The target is an ESAT-6-like protein from Mycobacteriales, and the sequence used here may be one domain of it. Members of this family are small proteins built mainly from a helical hairpin.

Target sequence: MSVKYSEGQLIQLAGDIRTSKSRLVESHDELAGYVNQLVATWEGGAQEAYRAKQAKWDSAHNDLLTILENIAKVVEDGAINMSTTDKKNAQAWL

The site is a long, mostly helical surface. Leu24, Leu31, Tyr34, Val35, Leu38, Trp57, Leu64, Ile67, Ile71 and Val74 give it a greasy core, while Asp16, Arg23, Glu30, Lys53 and Asp63 place charge around it. Ser27, His28 and His61 offer polar groups close to the greasy residues, and Trp42 lies in a loop at one end.

The binder is a minibinder of 66 residues that meets this surface with two helices.

Starting binder sequence: EDYSDLIKKYVEDLKRIESIEEIIPILDDDGNEALKEKIEKAKELIKMFKKFLKDVDKEIKKKNSK

Computed backbone of the complex, before any changes:
């Protein structure tokens, strides 16, 4: 089933995506900080193995942030294009 | 301070992102292959995060208990 969005709905959606991205950054930083402090007290072999897994987690986290921003930008650009088209059409009648 | 609370916050934020991707039907109708790929990649990353969090939780609880 197709769903069509208005300019205002697209702006709101882009804002929601960016808000969710910002929340994830905060919760990720808090969780990673806590885990880093605990892992620092571990014996070297266990610490090293965990640091390798955490590096993959951090890399994937950054990939997700980039993807979310790209999606938000596409949604926002769609809303901007709708607004620009409306202004041009109104002026063309004069 | 509580590790369980930090995990819950992170999981809730991941679920919020999953819900947004389900609400974007414009991506289904666009035929934009690159954007569809980005959404699918995001879903895969979120699945990886959930599995990783389970592993992290196990390791932390083992060390933190001792």
């Amino acid at each position: 089933m197709s769903v069509k969005y208005s300019e205002g709905q697209l702006i709101q959606l882009a804002g929601d995506i960016r808000t969710s991205k910002s929340r994830l950054v905060e919760s990720h930083d808090e969780l990673a900080g806590y885990v880093n402090q605990l892992v620092a007290t571990w014996e070297g072999g266990a610490q090293e193995a965990y640091r390798a897994k955490q590096a993959k987690w951090d890399s994937a986290h950054n990939d997700l942030l980039t993807i979310l921003e790209n999606i938000a930008k596409v949604v926002e650009d769609g809303a901007i294009n709708m607004s620009t088209t409306d202004k041009k059409n109104a002026q063309a009648w004069l | 301070e509580d590790y369980s609370d930090l995990i819950k916050k992170y999981v809730e934020d991941l679920k919020r992102i999953e819900s947004i991707e389900e609400i974007i039907p414009i991506l289904d109708d666009d035929g934009n292959e690159a954007l569809k790929e980005k959404i699918e990649k995001a879903k895969e990353l979120i699945k990886m995060f959930k599995k990783f969090l389970k592993d992290v939780d196990k390791e932390i609880k083992k060390k933190n208990s001792k």

On the binder's helix 1, Tyr3, Leu6 and Ile7 cover target Leu31 and its neighbors, Lys9 forms a salt bridge with target Glu30, and Tyr10 sits among target Leu24, Ser27, His28, Leu31 and Trp57, with a hydrogen bond to Trp57. Asp13 hydrogen-bonds to target Ser27. On helix 2, binder Leu35, Leu45, Phe49, Phe52 and Val56 line up along the target's greasy residues, and Ile60 and Lys63 reach Leu38 and Trp42. Each round below applies one or more edits to the incumbent, the best design so far. The structures and the rankings alike come out of a prediction model, and no laboratory test stands behind any effect on binding described here.

Round 1 makes two edits on helix 2, V56I and N64E. The design ranks better, and both edits are carried forward into a new incumbent. Val56 touches target Val35 and Tyr50, and Ile56 touches the same two residues. Asn64 has only a marginal contact with target Leu38, and Glu64 has no steady one. The likeliest reason is that isoleucine, one carbon larger, fills the greasy spot a little more fully, but the two edits are not separated.

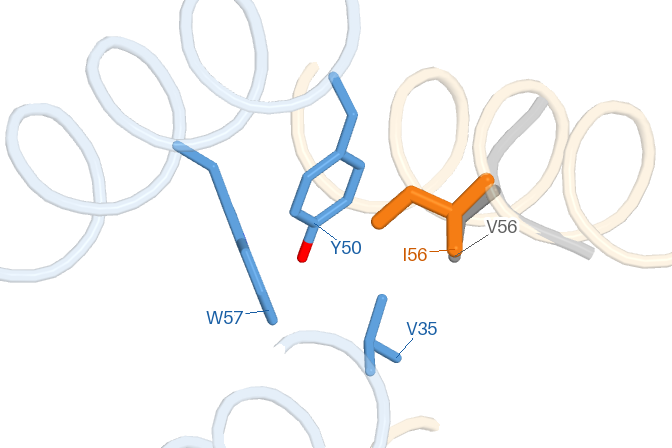
V56I, with the old side chain in gray, the new one in orange and target Val35, Tyr50 and Trp57 in blue. Throughout, dashed lines are the polar contacts of just the one model drawn; the text goes by what most predictions agree on, which may be fewer bonds.

Round 2 combines Y3Q and D13N on helix 1 with I46R on helix 2. This design ranks far worse, so the incumbent stays. Tyr3 lies against target Leu31 and Tyr34; Gln3 keeps only Tyr34, to which it now hydrogen-bonds. Asn13 retains Asp13's hydrogen bond to target Ser27 and adds one to the backbone of Arg23, but it no longer carries a negative charge beside that arginine. Ile46, marginally in contact with target Leu64, becomes an arginine with no steady contact. All three edits remove either greasy surface or a favorable charge, which probably costs more than the new hydrogen bonds return. Which edit matters most cannot be told.

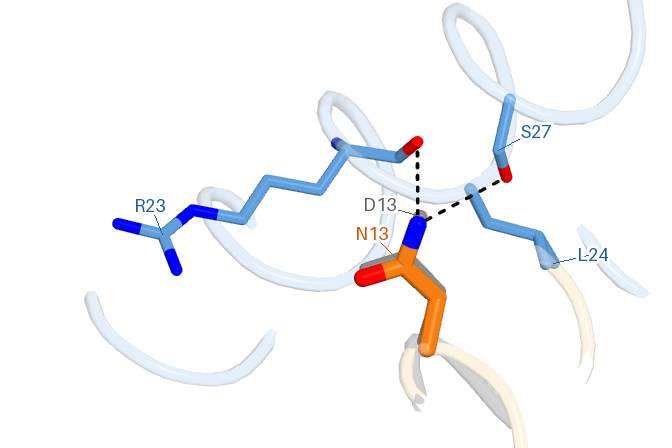
D13N beside target Arg23, Leu24 and Ser27.

Round 3 tests K9F, R16D and L45F together. It ranks far worse, and none of the three is kept. In the incumbent, Lys9 pairs with target Glu30, Arg16 hydrogen-bonds to target Ser20 despite lying close to the like-charged Arg23, and Leu45 packs against target Ala60, Asp63 and Leu64. With the edits in place, the model no longer settles on a reliable placement for the binder, so there are no new contacts to compare. Losing the Lys9 charge pair and forcing a bulky ring in at position 45 are both plausible causes, and the round cannot choose between them.

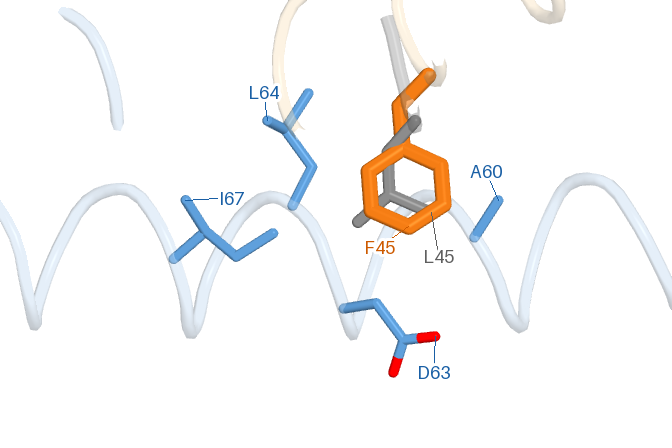
L45F beside target Ala60, Asp63, Leu64 and Ile67.

Round 4 is a single edit on helix 2, L35F. It ranks worse, and Leu35 stays. Both side chains rest on target Ile71 and Val74, so the direct contacts do not separate them; the only recorded loss is elsewhere, in the hydrogen bond between binder Arg16 and target Ser20. Perhaps the larger, flat ring fits less comfortably between these branched aliphatic residues than leucine does.

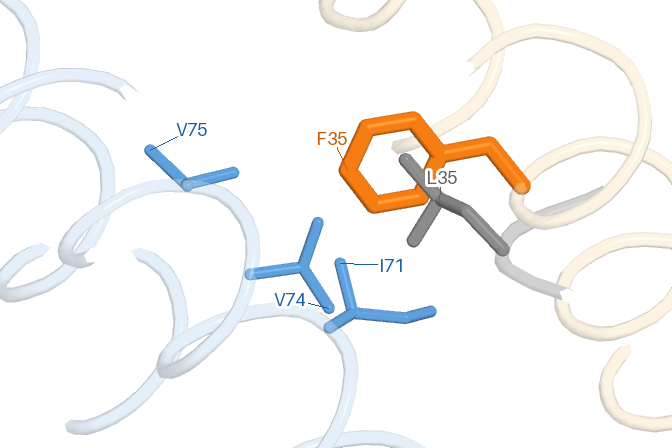
L35F beside target Ile71, Val74 and Val75.

Round 5 pairs Y10F on helix 1 with I46V on helix 2. The result ranks far worse, and the incumbent is unchanged. Tyr10 touches target Leu24, Ser27, His28, Leu31 and Trp57 and hydrogen-bonds to Trp57. Phe10 holds on to the first four but loses both the contact and the hydrogen bond to Trp57. Val46 has the same marginal touch on target Leu64 as Ile46 had. The missing hydroxyl is the more visible change and may explain much of the drop, though the pairing leaves that open.

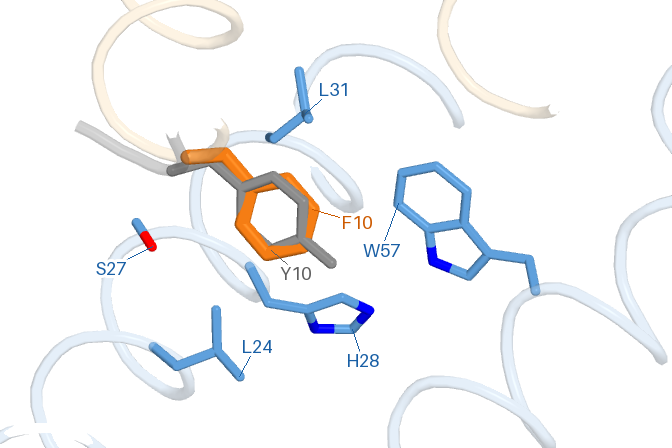
Y10F beside target Leu24, Ser27, His28, Leu31 and Trp57.

Round 6 places three edits on helix 2: N32E, F49Q and I60L. It ranks better, and all three join the incumbent. Residue 32 has no steady target contact before or after. Phe49 packs on target Trp57, Ala60, His61 and Leu64; Gln49 gives up Leu64 but gains a side-chain hydrogen bond to the backbone of His61. Leu60 trades Ile60's contact with target Leu38 for Val35 and Tyr50, and keeps Trp42. Nearby, binder Tyr10 moves its hydrogen bond from target Trp57 to His61. A polar side chain at position 49 may suit the mixed surface around His61, but the gain belongs to the three edits jointly.

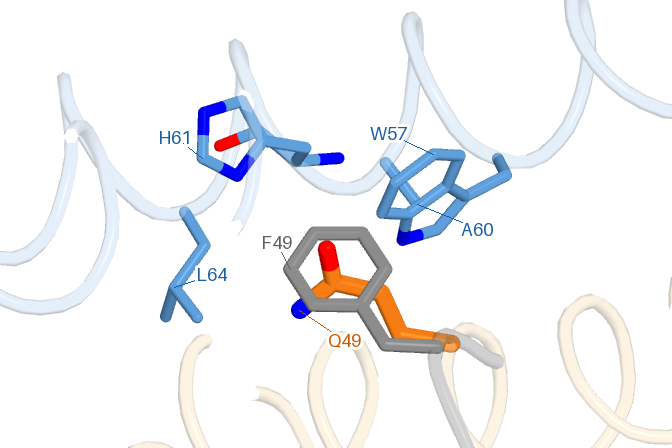
F49Q beside target Trp57, Ala60, His61 and Leu64.

Round 7 changes only the new glutamine, with Q49W. The design ranks far worse and is dropped. Gln49 touches target Trp57, Ala60 and His61 and hydrogen-bonds to the His61 backbone; with Trp49 the predicted complex loses its definition, and no contacts can be trusted. Because this edit stands alone, the fall can be assigned to it. Tryptophan is probably too large for the space that glutamine occupies.

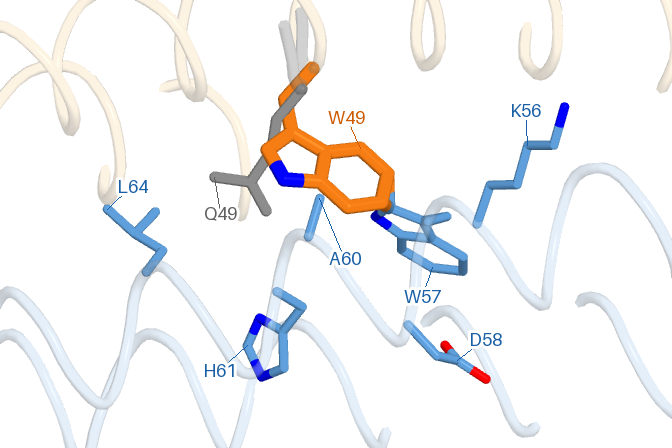
Q49W beside target Lys56, Trp57, Asp58, Ala60, His61 and Leu64.

Round 8 is another single edit, K63E, near the end of helix 2. It ranks better and becomes the incumbent. Lys63 rests on target Trp42, and Glu63 rests on Trp42 and also Ala46. The added contact is small, and no new salt bridge appears, so the contacts only partly account for the gain.

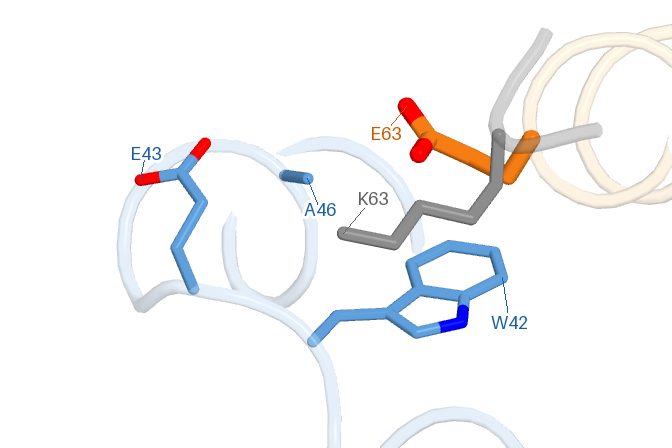
K63E beside target Trp42, Glu43 and Ala46.

Round 9 brings Y10F back in the new background, together with E33I. It ranks worse, and the incumbent holds. Tyr10 now touches target Leu24, Ser27, His28, Trp57 and His61, with its hydrogen bond going to His61; Phe10 loses His61 altogether. Binder Gln49 also loses its hydrogen bond to the His61 backbone. Residue 33 has no steady target contact in either form. The loss of polar contacts around His61 is a reasonable explanation, with a contribution from E33I not excluded.

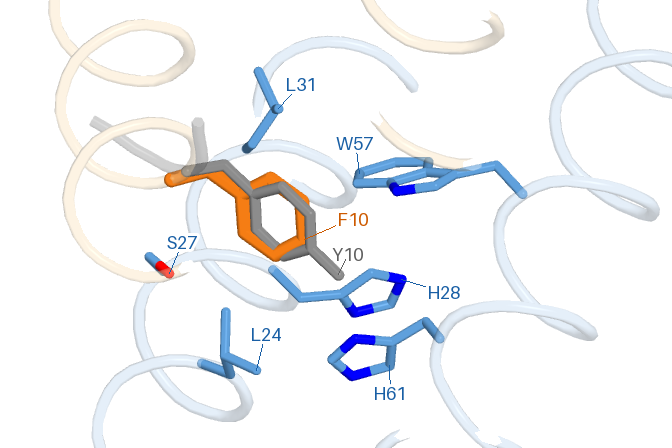
Y10F, made together with E33I, beside target Leu24, Ser27, His28, Leu31, Trp57 and His61.

Round 10 isolates Y10F. On its own it still ranks worse, and Tyr10 is retained. As before, Phe10 keeps target Leu24, Ser27, His28 and Trp57 but loses the contact and hydrogen bond to His61, and the bond from Gln49 to the His61 backbone disappears too. New contacts from binder Lys9 to target Ser27 and from Asp13 to Leu24 do not make up the difference. Since the ring itself is preserved, the hydroxyl is the likely source of tyrosine's advantage.

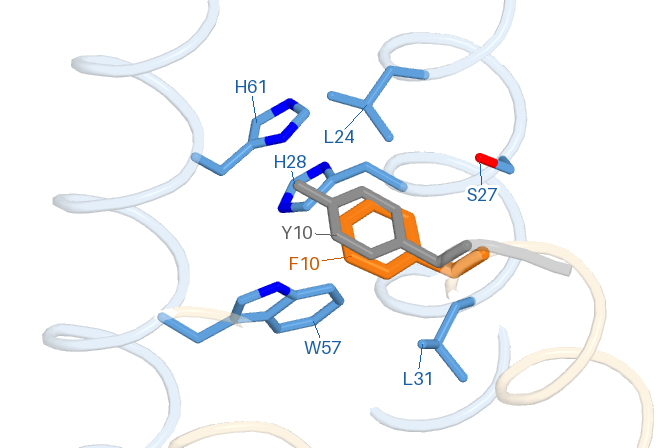
Y10F as a lone edit beside target Leu24, Ser27, His28, Leu31, Trp57 and His61.

Round 11 combines S4K, Y10F and F52I. It ranks worse, and the incumbent remains. Residue 4 has no steady target contact either way. Phe10 picks up target Leu31 but again loses His61 and its hydrogen bond. Ile52 keeps Phe52's contacts with target Lys56 and Trp57 and drops Ala60. Y10F alone already lowers the ranking, so it probably contributes here; how much the smaller side chain at position 52 adds is unknown.

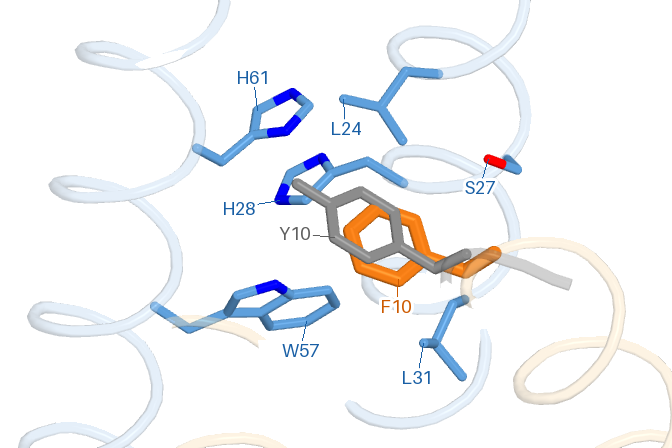
Y10F, made together with S4K and F52I, beside target Leu24, Ser27, His28, Leu31, Trp57 and His61.

Round 12 edits helix 1 twice, with Y3L and R16E. This version ranks worse and is not kept. Tyr3 covers target Tyr34 and Leu38, whereas Leu3 reaches only Tyr34. At position 16, an arginine near the like-charged target Arg23 becomes a glutamate that forms a salt bridge with it. That looks favorable on paper, yet the ranking falls. One reading is that the lost aromatic surface at position 3 outweighs the new charge pair, but the edits are not tested apart.

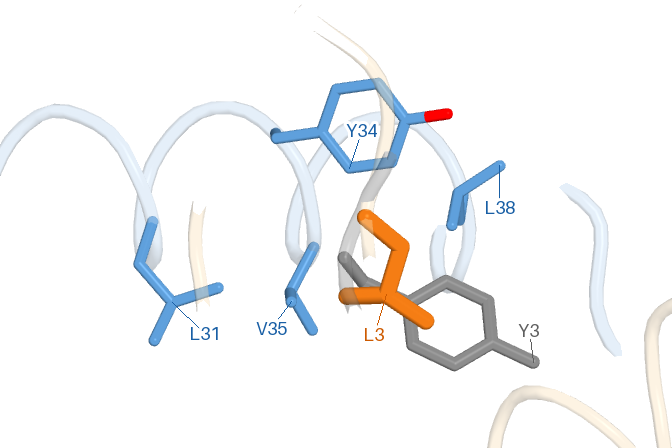
Y3L beside target Leu31, Tyr34, Val35 and Leu38.

Round 13 applies E33I and K38M to helix 2. It ranks about the same, which is not enough to displace the incumbent. Lys38 lies along target Ile67, Asn70, Ile71 and Val74; Met38 keeps all but Ile67. Residue 33 again has no steady target contact. Lysine's long carbon chain may already do the greasy work that methionine would do here.

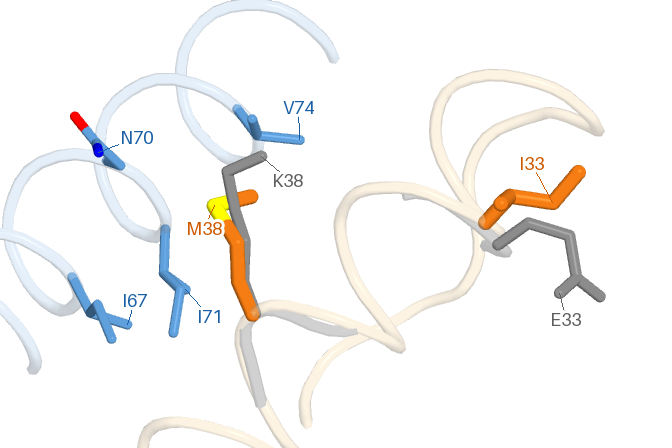
K38M, made together with E33I, beside target Ile67, Asn70, Ile71 and Val74.

Round 14 groups three helix 1 edits, D2I, Y10F and I17T. The design ranks worse, and nothing is carried forward. Ile2 touches target Tyr34 just as Asp2 did. Phe10 once more loses His61 and the hydrogen bond to it, while gaining Leu31. Thr17 keeps target Leu24 and Leu68 but loses Ser20. The missing tyrosine hydroxyl is again a likely contributor, and the shares of the other two edits are unresolved.

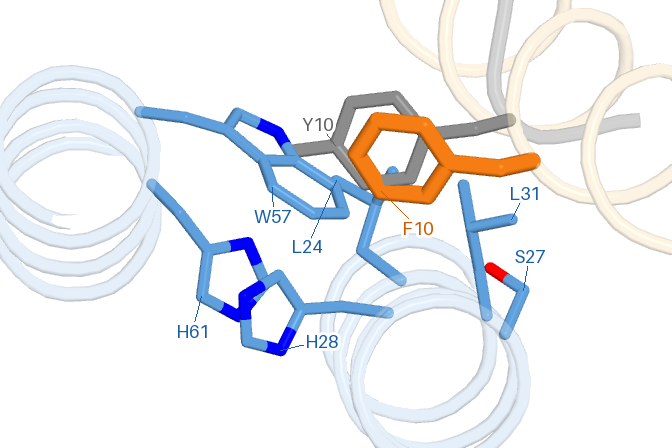
Y10F, made together with D2I and I17T, beside target Leu24, Ser27, His28, Leu31, Trp57 and His61.

Round 15 is the single edit I39L on helix 2. It ranks about the same, and Ile39 stays. Ile39 only grazes target Ile71, while Leu39 makes a steadier contact with it. The two side chains are equal in size and equally greasy, which probably explains why so little changes.

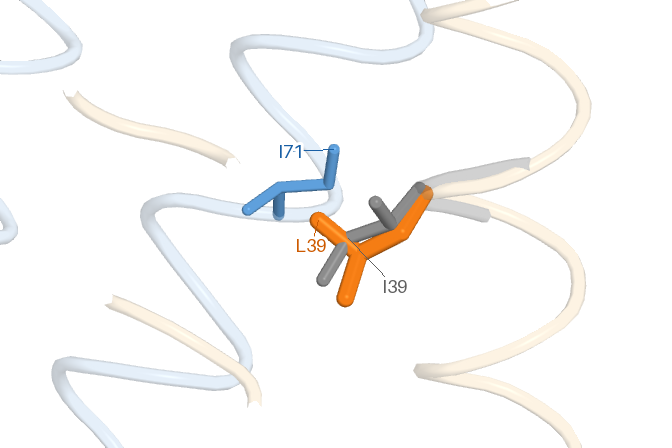
I39L beside target Ile71.

Round 16 makes one edit, L53M, also on helix 2. It ranks worse, and Leu53 is kept. Leu53 packs on target Trp57; Met53 does so too and adds Leu31. Around it, however, binder Tyr10 loses its contact with target His61 and hydrogen-bonds to Trp57 instead, Gln49 loses its own hydrogen bond to Trp57, and Tyr3 loses Leu38. The flexible methionine may disturb this neighborhood more than its extra contact repays.

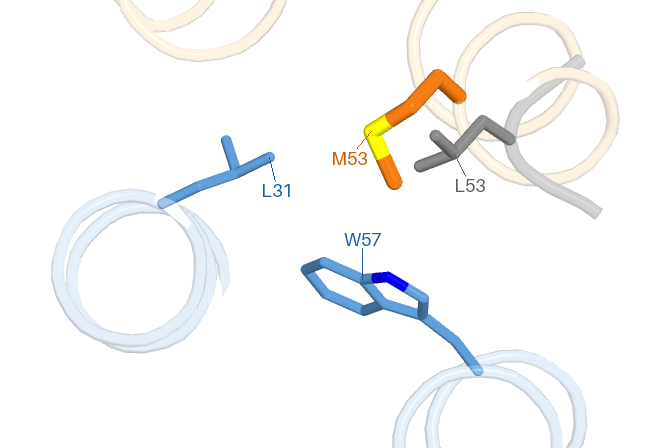
L53M beside target Leu31 and Trp57.

The best design overall is therefore the one from round 8, which ranks far better than the start. It carries V56I, N64E, N32E, F49Q, I60L and K63E.

Final binder sequence: EDYSDLIKKYVEDLKRIESIEEIIPILDDDGEEALKEKIEKAKELIKMQKKFLKDIDKELKKEESK

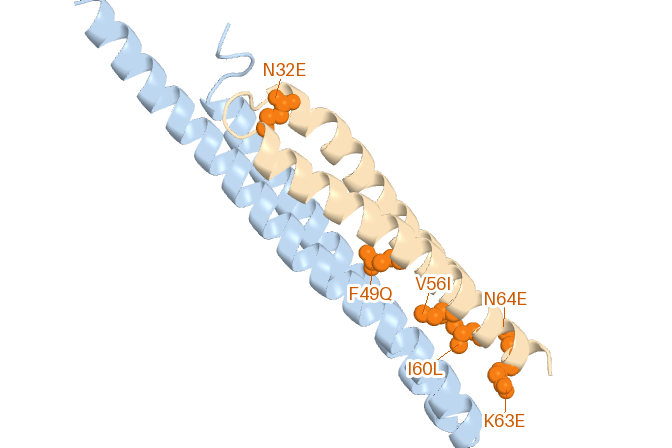
The whole final complex, with the target in pale blue, the binder in pale orange and the side chains that differ from the start as orange spheres.

Taken together, the predictions favor a binder that lays greasy side chains along the target's helices and places a few polar groups precisely. The clearest requirement is at position 10, where an aromatic ring with a hydroxyl is preferred among target Leu24, Ser27, His28, Trp57 and His61; phenylalanine ranks worse there even as a lone edit. Position 49, over target Trp57, Ala60 and His61, favors a mid-sized polar side chain that can hydrogen-bond, and tryptophan should be avoided. Leucine is preferred to phenylalanine at position 35, against Ile71 and Val74, and to methionine at position 53, against Trp57. At position 63, beside Trp42 and Ala46, glutamate is preferred to lysine.

Other lessons are less certain because edits came together. Isoleucine at 56 and leucine at 60 belong to improved designs and suit the greasy patch around Val35 and Tyr50. Tyrosine at 3, lysine at 9, aspartate at 13 and leucine at 45 are best left alone, since every design that changes them ranks worse, though none was changed by itself. A new salt bridge with Arg23 from position 16 is no guarantee of a gain. Positions 38 and 39 look tolerant of similar greasy or long side chains, so they offer little to win. The main things to avoid are oversized rings in filled spaces and the loss of polar groups near His61.